Q: What is the target?

A: It is release factor glutamine methyltransferase from the Terrabacteria group, possibly just one domain of it.

Q: Here is the target's sequence: MAERVWTVRDALDWIVGYLASKGDEHPRRSAEWLLSAATGLSRVEVYAYHDRPLSAEERGYLRSAVARRAAGEPLQLVTGEMPFRHLVIRVRPGVFIPRPETEVLVDAAIRALRGVEEPVVAEPCTGSGCVAVSIAHEIPGARVWATDVSEIAVETARQNALYAKVSDRVQVLHGDLLEPLLDQPTQRGVFDAVVSNPPYVPRGQLAGLPPEVIDHEPRAALDGGEDGCDVARRIVEQALELLKPGGTIALELAEDRASAFAEEVSAVLREVAVVKDLSGRDRIVVGKKQEASER

And here is the starting minibinder, 87 residues long: SDDDEDQELLEKVLKMVQIEVDKLDYYGIEMDEELLDLIRKFVEKYKKAPSSEKKKVVKEFLKQFKKQVKKLKKKHKKKKKKKKKKR

Here is the predicted structure of the unmutated complex.
Amino acid sequence: MAERVWTVRDALDWIVGYLASKGDEHPRRSAEWLLSAATGLSRVEVYAYHDRPLSAEERGYLRSAVARRAAGEPLQLVTGEMPFRHLVIRVRPGVFIPRPETEVLVDAAIRALRGVEEPVVAEPCTGSGCVAVSIAHEIPGARVWATDVSEIAVETARQNALYAKVSDRVQVLHGDLLEPLLDQPTQRGVFDAVVSNPPYVPRGQLAGLPPEVIDHEPRAALDGGEDGCDVARRIVEQALELLKPGGTIALELAEDRASAFAEEVSAVLREVAVVKDLSGRDRIVVGKKQEASER
Amino acid sequence: SDDDEDQELLEKVLKMVQIEVDKLDYYGIEMDEELLDLIRKFVEKYKKAPSSEKKKVVKEFLKQFKKQVKKLKKKHKKKKKKKKKKR
Repeated sequence: MAERVWTVRDALDWIVGYLASKGDEHPRRSAEWLLSAATGLSRVEVYAYHDRPLSAEERGYLRSAVARRAAGEPLQLVTGEMPFRHLVIRVRPGVFIPRPETEVLVDAAIRALRGVEEPVVAEPCTGSGCVAVSIAHEIPGARVWATDVSEIAVETARQNALYAKVSDRVQVLHGDLLEPLLDQPTQRGVFDAVVSNPPYVPRGQLAGLPPEVIDHEPRAALDGGEDGCDVARRIVEQALELLKPGGTIALELAEDRASAFAEEVSAVLREVAVVKDLSGRDRIVVGKKQEASER
Repeated sequence: SDDDEDQELLEKVLKMVQIEVDKLDYYGIEMDEELLDLIRKFVEKYKKAPSSEKKKVVKEFLKQFKKQVKKLKKKHKKKKKKKKKKR
């Protein structure tokens, strides 16, 4: 590699073959991602400018990044970034990597807040802050209170709010679910929405997750208890104390649990619905706190 | 001026293509070699074409690109049906 001029195409072809030989399930996508990170080219530009020579710096980055990927590290941790909505979210070891299907949770929040001036939103289990930061970015008047039990997640979410230039409207608190907000009496009954992607993998299914997930992402961000809904149930209970009458809760859940959970919470929420993700799978349970009206 | 306008047009087209590729990626649909080859051949042809012909090159590429994207979506649907029947 040292004396030969390598083009983008030369590197792509080599990385695809190498990652395939190491068991990468999507070696072309992985190679495209790593090349994009090394060169600054978009995915399409990697093919458009395939004859572009690589610099020594770009090749050095690729050698290190390809080795880490071949060892099984998630692409997002190798590059340190994950595209989400209209942002690039910084990610780090120990913090749950944003998932593309979670983008519809932001859509659900925007729909619920349509027509609300300066909405106030709570997001427990914020992780990297991808949902909280996206809500604040996409709704200029919104104020978001995000929480996480992990100090590393709290730090990461604060950094992402800063990078997205919404840190004045996104506050991230360390604590268990919504407890940091409930401990402040002035925060009760003032929220327009509570949104979250809580841990929802049933405990008995954790061992079946891909090694890439098990080995590199925190178990606490995955484990939703026996049926996957333990954390979601706690959030619903806490949200009812924070929400205004008529306020909305939106929770991401496992595709095979969302309908059952929707039936369960219909006892305490109105207008409960299951919203599908863009792949057509059940994804979001949405419901409303009862109106203040006694009629 | 022509060179600047030609570059802006190319960048706009590549952004449009990127949007469609991102949608395919979201749905787990990988680009096939035919689609990748269309992108590479488009850029080669665009660079070689005189400025007066570049819009025609774009128009023909977008037509072929859209056709190939539809083909990939149909192939993906058939693949998902076969996997569900076997399970």

What is the site like?

A: The target offers a largely nonpolar patch at V44, Y47, A48 and Y49, along with S42, H50 and the basic R28, R29 and R43. Another region includes E103, D107 and the loop bearing L278 and S279. All structures and outcomes here come from predictions rather than measurements.

Q: Would the binder variant with L14->K and L36->I bind less well than the starting design?

A: Yes, it is predicted to bind less well. The binder's L14, in helix 1, rests against the target's A48 and Y49, and L36, in helix 2, against R28 and Y47. The variant has no reliable placement, so its contacts are unknown. Burying a charge at 14 is a plausible cause, though the swaps come together.

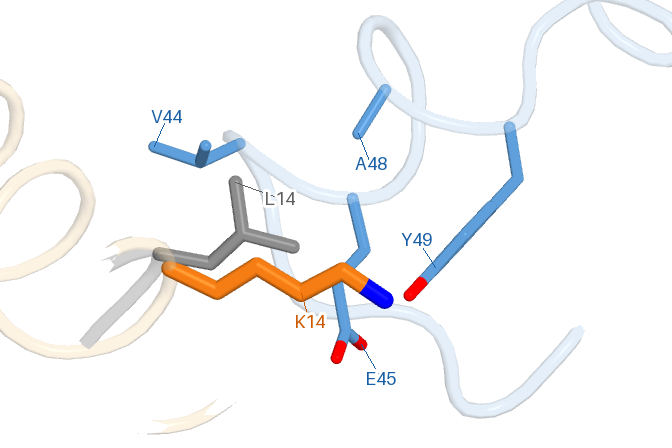
L14->K is overlaid on the earlier pose near target V44, E45, A48 and Y49, with the old side chain gray, the new one orange and target residues blue. In every panel, a dashed line is a polar contact in that particular model; only those that persist from model to model count as bonds in the text.

Q: What's the verdict on D25->E with Y27->W?

A: Unfavourable, with weaker predicted binding. Both sit in helix 1. E25 keeps the aspartate's salt bridges to the target's R29 and R43, and W27 lies against target L278, which the tyrosine only grazes. These contacts don't explain the loss, and the starting design remains the incumbent, the best so far.

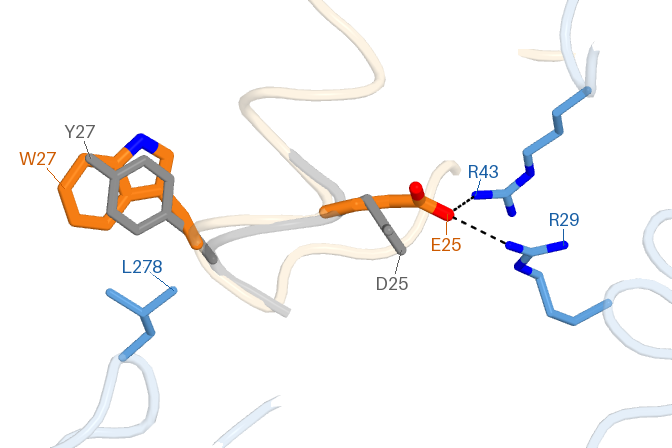
D25->E and Y27->W appear with target R29, R43 and L278, the old binder overlaid on the new pose.

Q: Do L14->R and E33->M render the binder less effective?

A: Yes, far less in the prediction, and no convincing pose emerges. Methionine cannot make the salt bridge that E33, in helix 2, forms with target R28. Arginine, like lysine, puts a charge where leucine meets A48 and Y49, a likely mismatch.

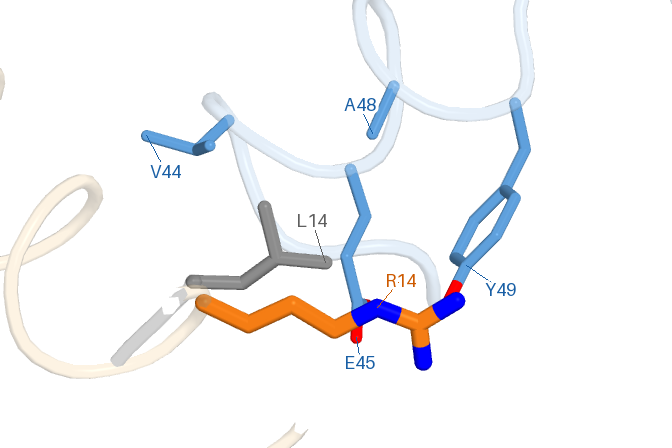
L14->R is overlaid on the earlier pose beside target V44, E45, A48 and Y49.

Q: What consequence do L10->V, V17->A, D25->P and L36->N have for binding?

A: Essentially none is predicted. In helix 1, position 10 still brushes target Y49 and position 17 still meets V44. P25 gives up the salt bridges and only skims R43, while N36 keeps Y47 but leaves R28. The binder's E44 also loses its hydrogen bond to H50. New packing, including binder L14 on target V44 and binder Y26 on target E103, may compensate.

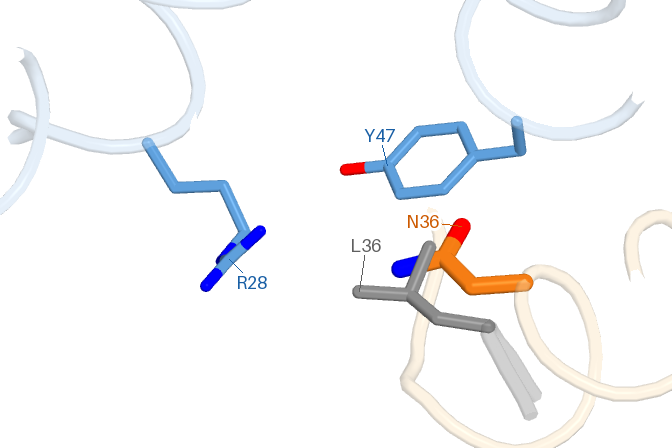
L36->N is shown with target R28 and Y47.

Q: In what direction, if any, would L10->I, L14->K, D25->M and E33->R move binding?

A: Sharply downward, by prediction, with no dependable pose. Isoleucine is a mild change at the edge, near target Y49. But the design removes the acids that pair with target R28, R29 and R43, risks repulsion between binder R33 and target R28, and again charges position 14. Any of those could contribute.

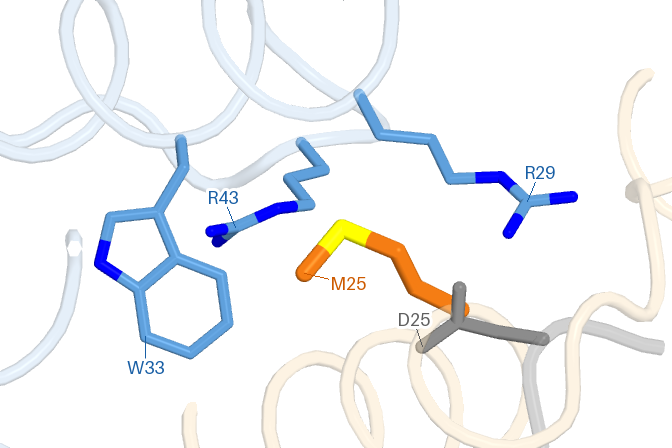
D25->M is shown with target R29, W33 and R43.

Q: Are Y27->Q, E33->L, E44->I and A49->T harmful or helpful to the complex?

A: Neither; the prediction is roughly neutral. Q27 grazes target L278 as tyrosine does, and the loop residue at 49 makes no lasting contact either way. In helix 2, L33 trades the salt bridge with target R28 for packing, and I44 does the same with the hydrogen bond to H50. Binder L36 leaves R28, while binder E30 gains a salt bridge to R29. The exchanges seem to balance, and the incumbent stays.

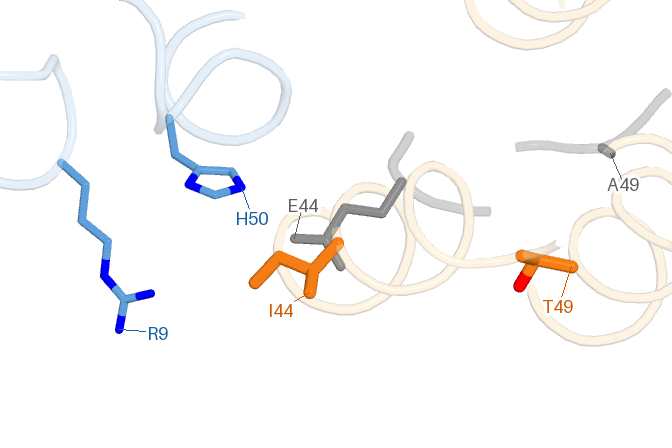
E44->I and A49->T are shown with target R9 and H50.

Q: Would the variant with L14->K and I39->V bind less well than the incumbent?

A: Yes, much less well in the model, and it finds no trustworthy placement. I39, in helix 2, shares the target's A48 with L14. Valine merely trims that side chain, so suspicion falls on lysine. Every design with a positive charge at 14 has lost its pose, although that swap never comes alone.

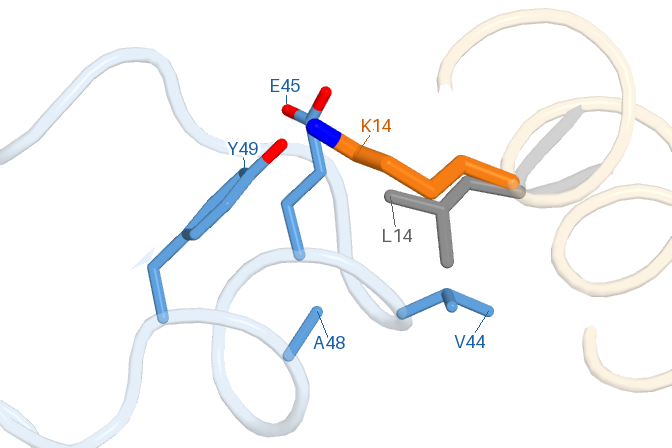
L14->K is superimposed on the earlier pose by target V44, E45, A48 and Y49.

Q: What's the verdict on D25->E with L36->F?

A: Favourable: predicted binding improves, and this becomes the incumbent. E25 preserves the salt bridges to target R29 and R43. F36 lets go of R28 but stays on Y47, a natural partner for an aromatic ring. Binder I39 now also reaches target V44, and binder R40 meets target R9. Since D25->E also appears in a weaker design, phenylalanine is the tempting explanation, but neither swap is isolated.

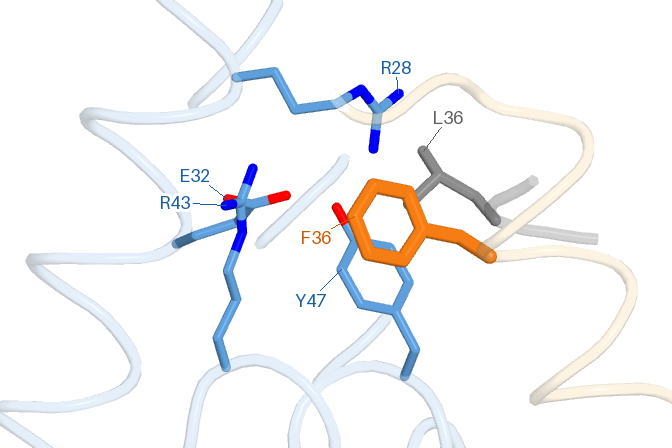
L36->F is shown with target R28, E32, R43 and Y47.

Q: Do Y26->R and F36->M render this binder less effective?

A: No; it is computed to be about equally effective. In helix 1, R26 lies against target L278 as tyrosine does, plausibly using its hydrocarbon stem. The flexible M36 touches both R28 and Y47, and binder M31 joins it on Y47. A ring at 36 therefore seems not to be essential. The incumbent is unchanged.

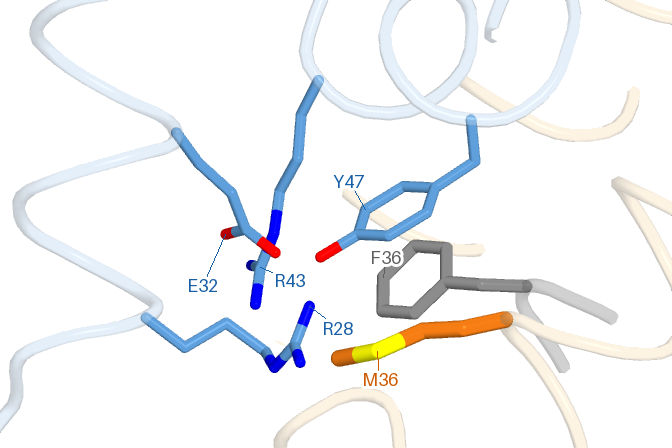
F36->M is shown with target R28, E32, R43 and Y47.

Q: What consequence do Y26->R and F36->M have together with K48->A and K66->F?

A: Predicted binding is again about unchanged, so none is kept. Positions 48, in helix 2, and 66, in helix 3, have no stable target contact before or after. The pose shifts, and R26 leaves target L278 for a salt bridge with E103, close to the like-charged R85. That attraction and repulsion may offset each other. M36 again meets R28 and Y47.

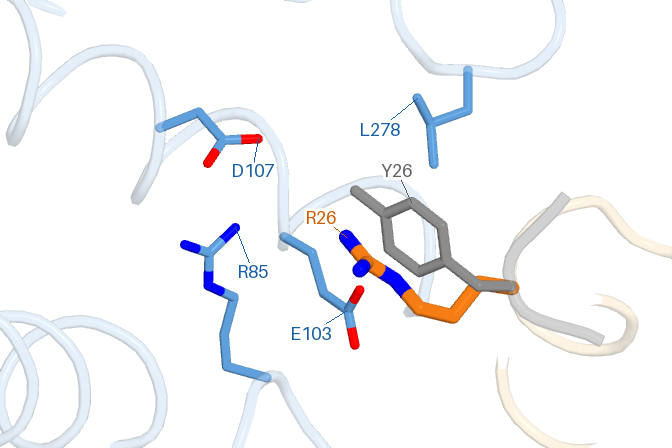
Y26->R is shown with target R85, E103, D107 and L278.

Q: In what direction would Y26->R, G28->M, K80->V and K83->R move binding?

A: Upward, in the prediction, and all four enter the incumbent. R26 stays on target L278, though near R85. In the binder's loop, M28 reaches target S279, where glycine has no side chain to offer. In helix 3, V80 gives up lysine's faint touch on L278, and R83 adds a hydrogen bond to the backbone of S279 while remaining near the positive R281. A fuller grip on this target loop may explain the gain, but no single swap can be credited.

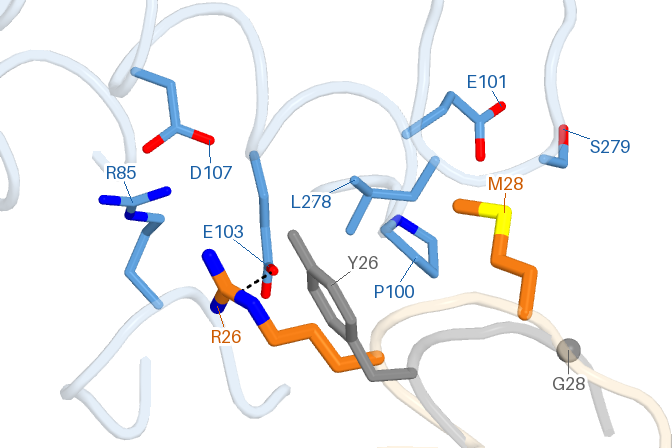
Y26->R and G28->M are shown with target R85, P100, E101, E103, D107, L278 and S279.

Q: Are E33->L and I39->V harmful or helpful?

A: Helpful, as modelled, and both are carried forward. L33 packs against target R28 in place of the salt bridge. The smaller V39 keeps A48 but releases V44, and binder Q18 gains a hydrogen bond to the backbone of R43. Other contacts go, including a salt bridge from binder K47 to target D51, so the gain is not fully explained. Still, valine is tolerable here, which strengthens the earlier case against lysine at 14.

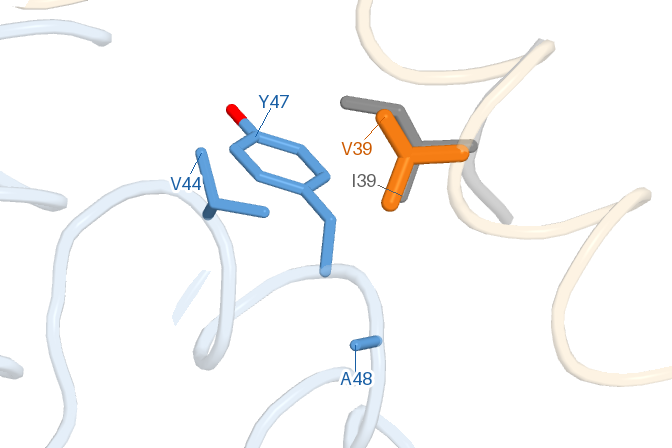
I39->V is shown with target V44, Y47 and A48.

Q: Would the variant with Y27->P and V80->H bind less well than the incumbent?

A: Yes, far less well by prediction. Y27 now rests on target L278, and proline loses that contact. H80 gains a hydrogen bond to the backbone of S279, but the pose shifts, breaking the salt bridges from binder E25 to target R29 and from binder R26 to target D107. Proline may distort this end of helix 1, though the design with P25 holds up, and histidine could share the blame.

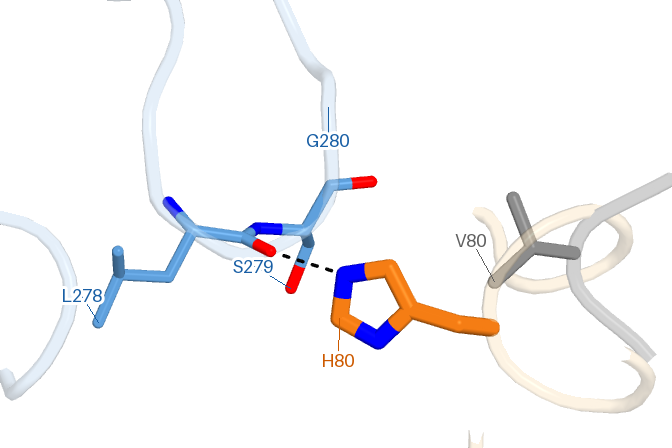
V80->H is shown with target L278, S279 and G280.

Q: What's the verdict on L10->I, F36->L, V43->K and E44->D?

A: Unfavourable: binding is expected to weaken, so the incumbent stands. I10 still skims target Y49, and D44 keeps the hydrogen bond to H50. L36 retains Y47 but loses the contact phenylalanine now makes with R43. In helix 2, K43 extends valine's contact with A48 to Y49, bringing a charge to that nonpolar patch. Binder Q18 loses its packing on S42 and its bond to the R43 backbone. These costs perhaps outweigh new contacts such as binder Q7's hydrogen bond to Y49.

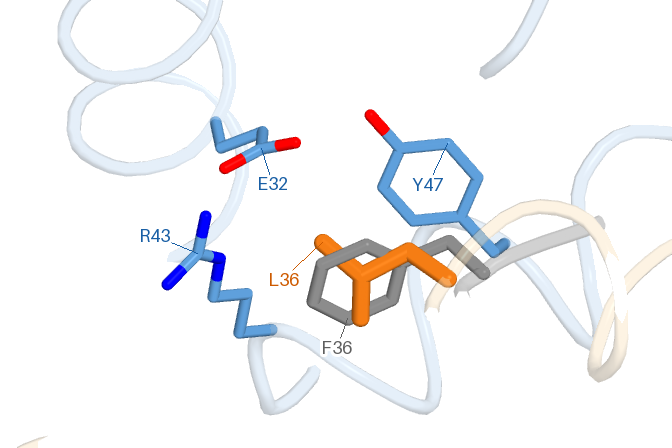
F36->L is shown with target E32, R43 and Y47.

Q: Which design is best overall?

A: The one that adds E33->L and I39->V to D25->E, L36->F, Y26->R, G28->M, K80->V and K83->R. It is predicted to bind far better than the start, with a confidently modelled interface. Its sequence is: SDDDEDQELLEKVLKMVQIEVDKLERYMIEMDLELFDLVRKFVEKYKKAPSSEKKKVVKEFLKQFKKQVKKLKKKHKKKVKKRKKKR

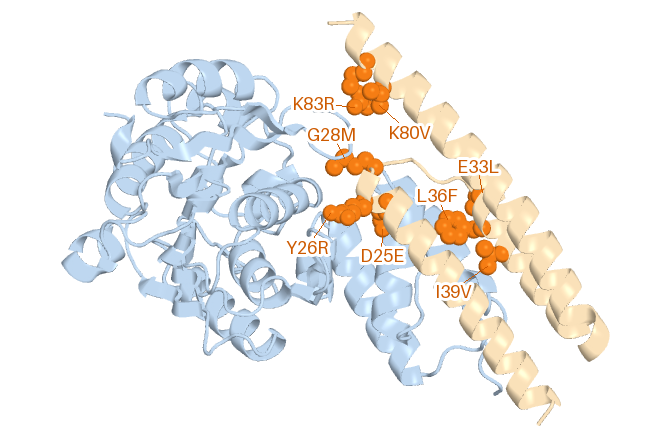
The final complex has the target in pale blue, the binder in pale orange and side chains differing from the start as orange spheres.

Q: What does this target want from a binder?

A: The predictions favour a nonpolar face, with binder L14, V17, V21, V39 and V43 covering the target's V44, A48 and Y49. Beside it, binder Q18 hydrogen bonds to target S42 and the nearby backbone, and binder E44 to target H50. A large hydrophobic side chain at 36, phenylalanine or methionine, suits Y47, and leucine at 33 can lie against R28.

Around that core, the best design pairs binder E25 with target R29 and R43, binder R26 with E103 and D107, and binder R87 with E255, while R26 and Y27 rest on L278. Individual salt bridges appear replaceable, as those at 25 and 33 show.

The predictions argue most consistently against a positive charge at binder position 14. Proline or tryptophan at 27, histidine at 80 and lysine at 43 also warrant caution, although each appears only once, alongside other swaps.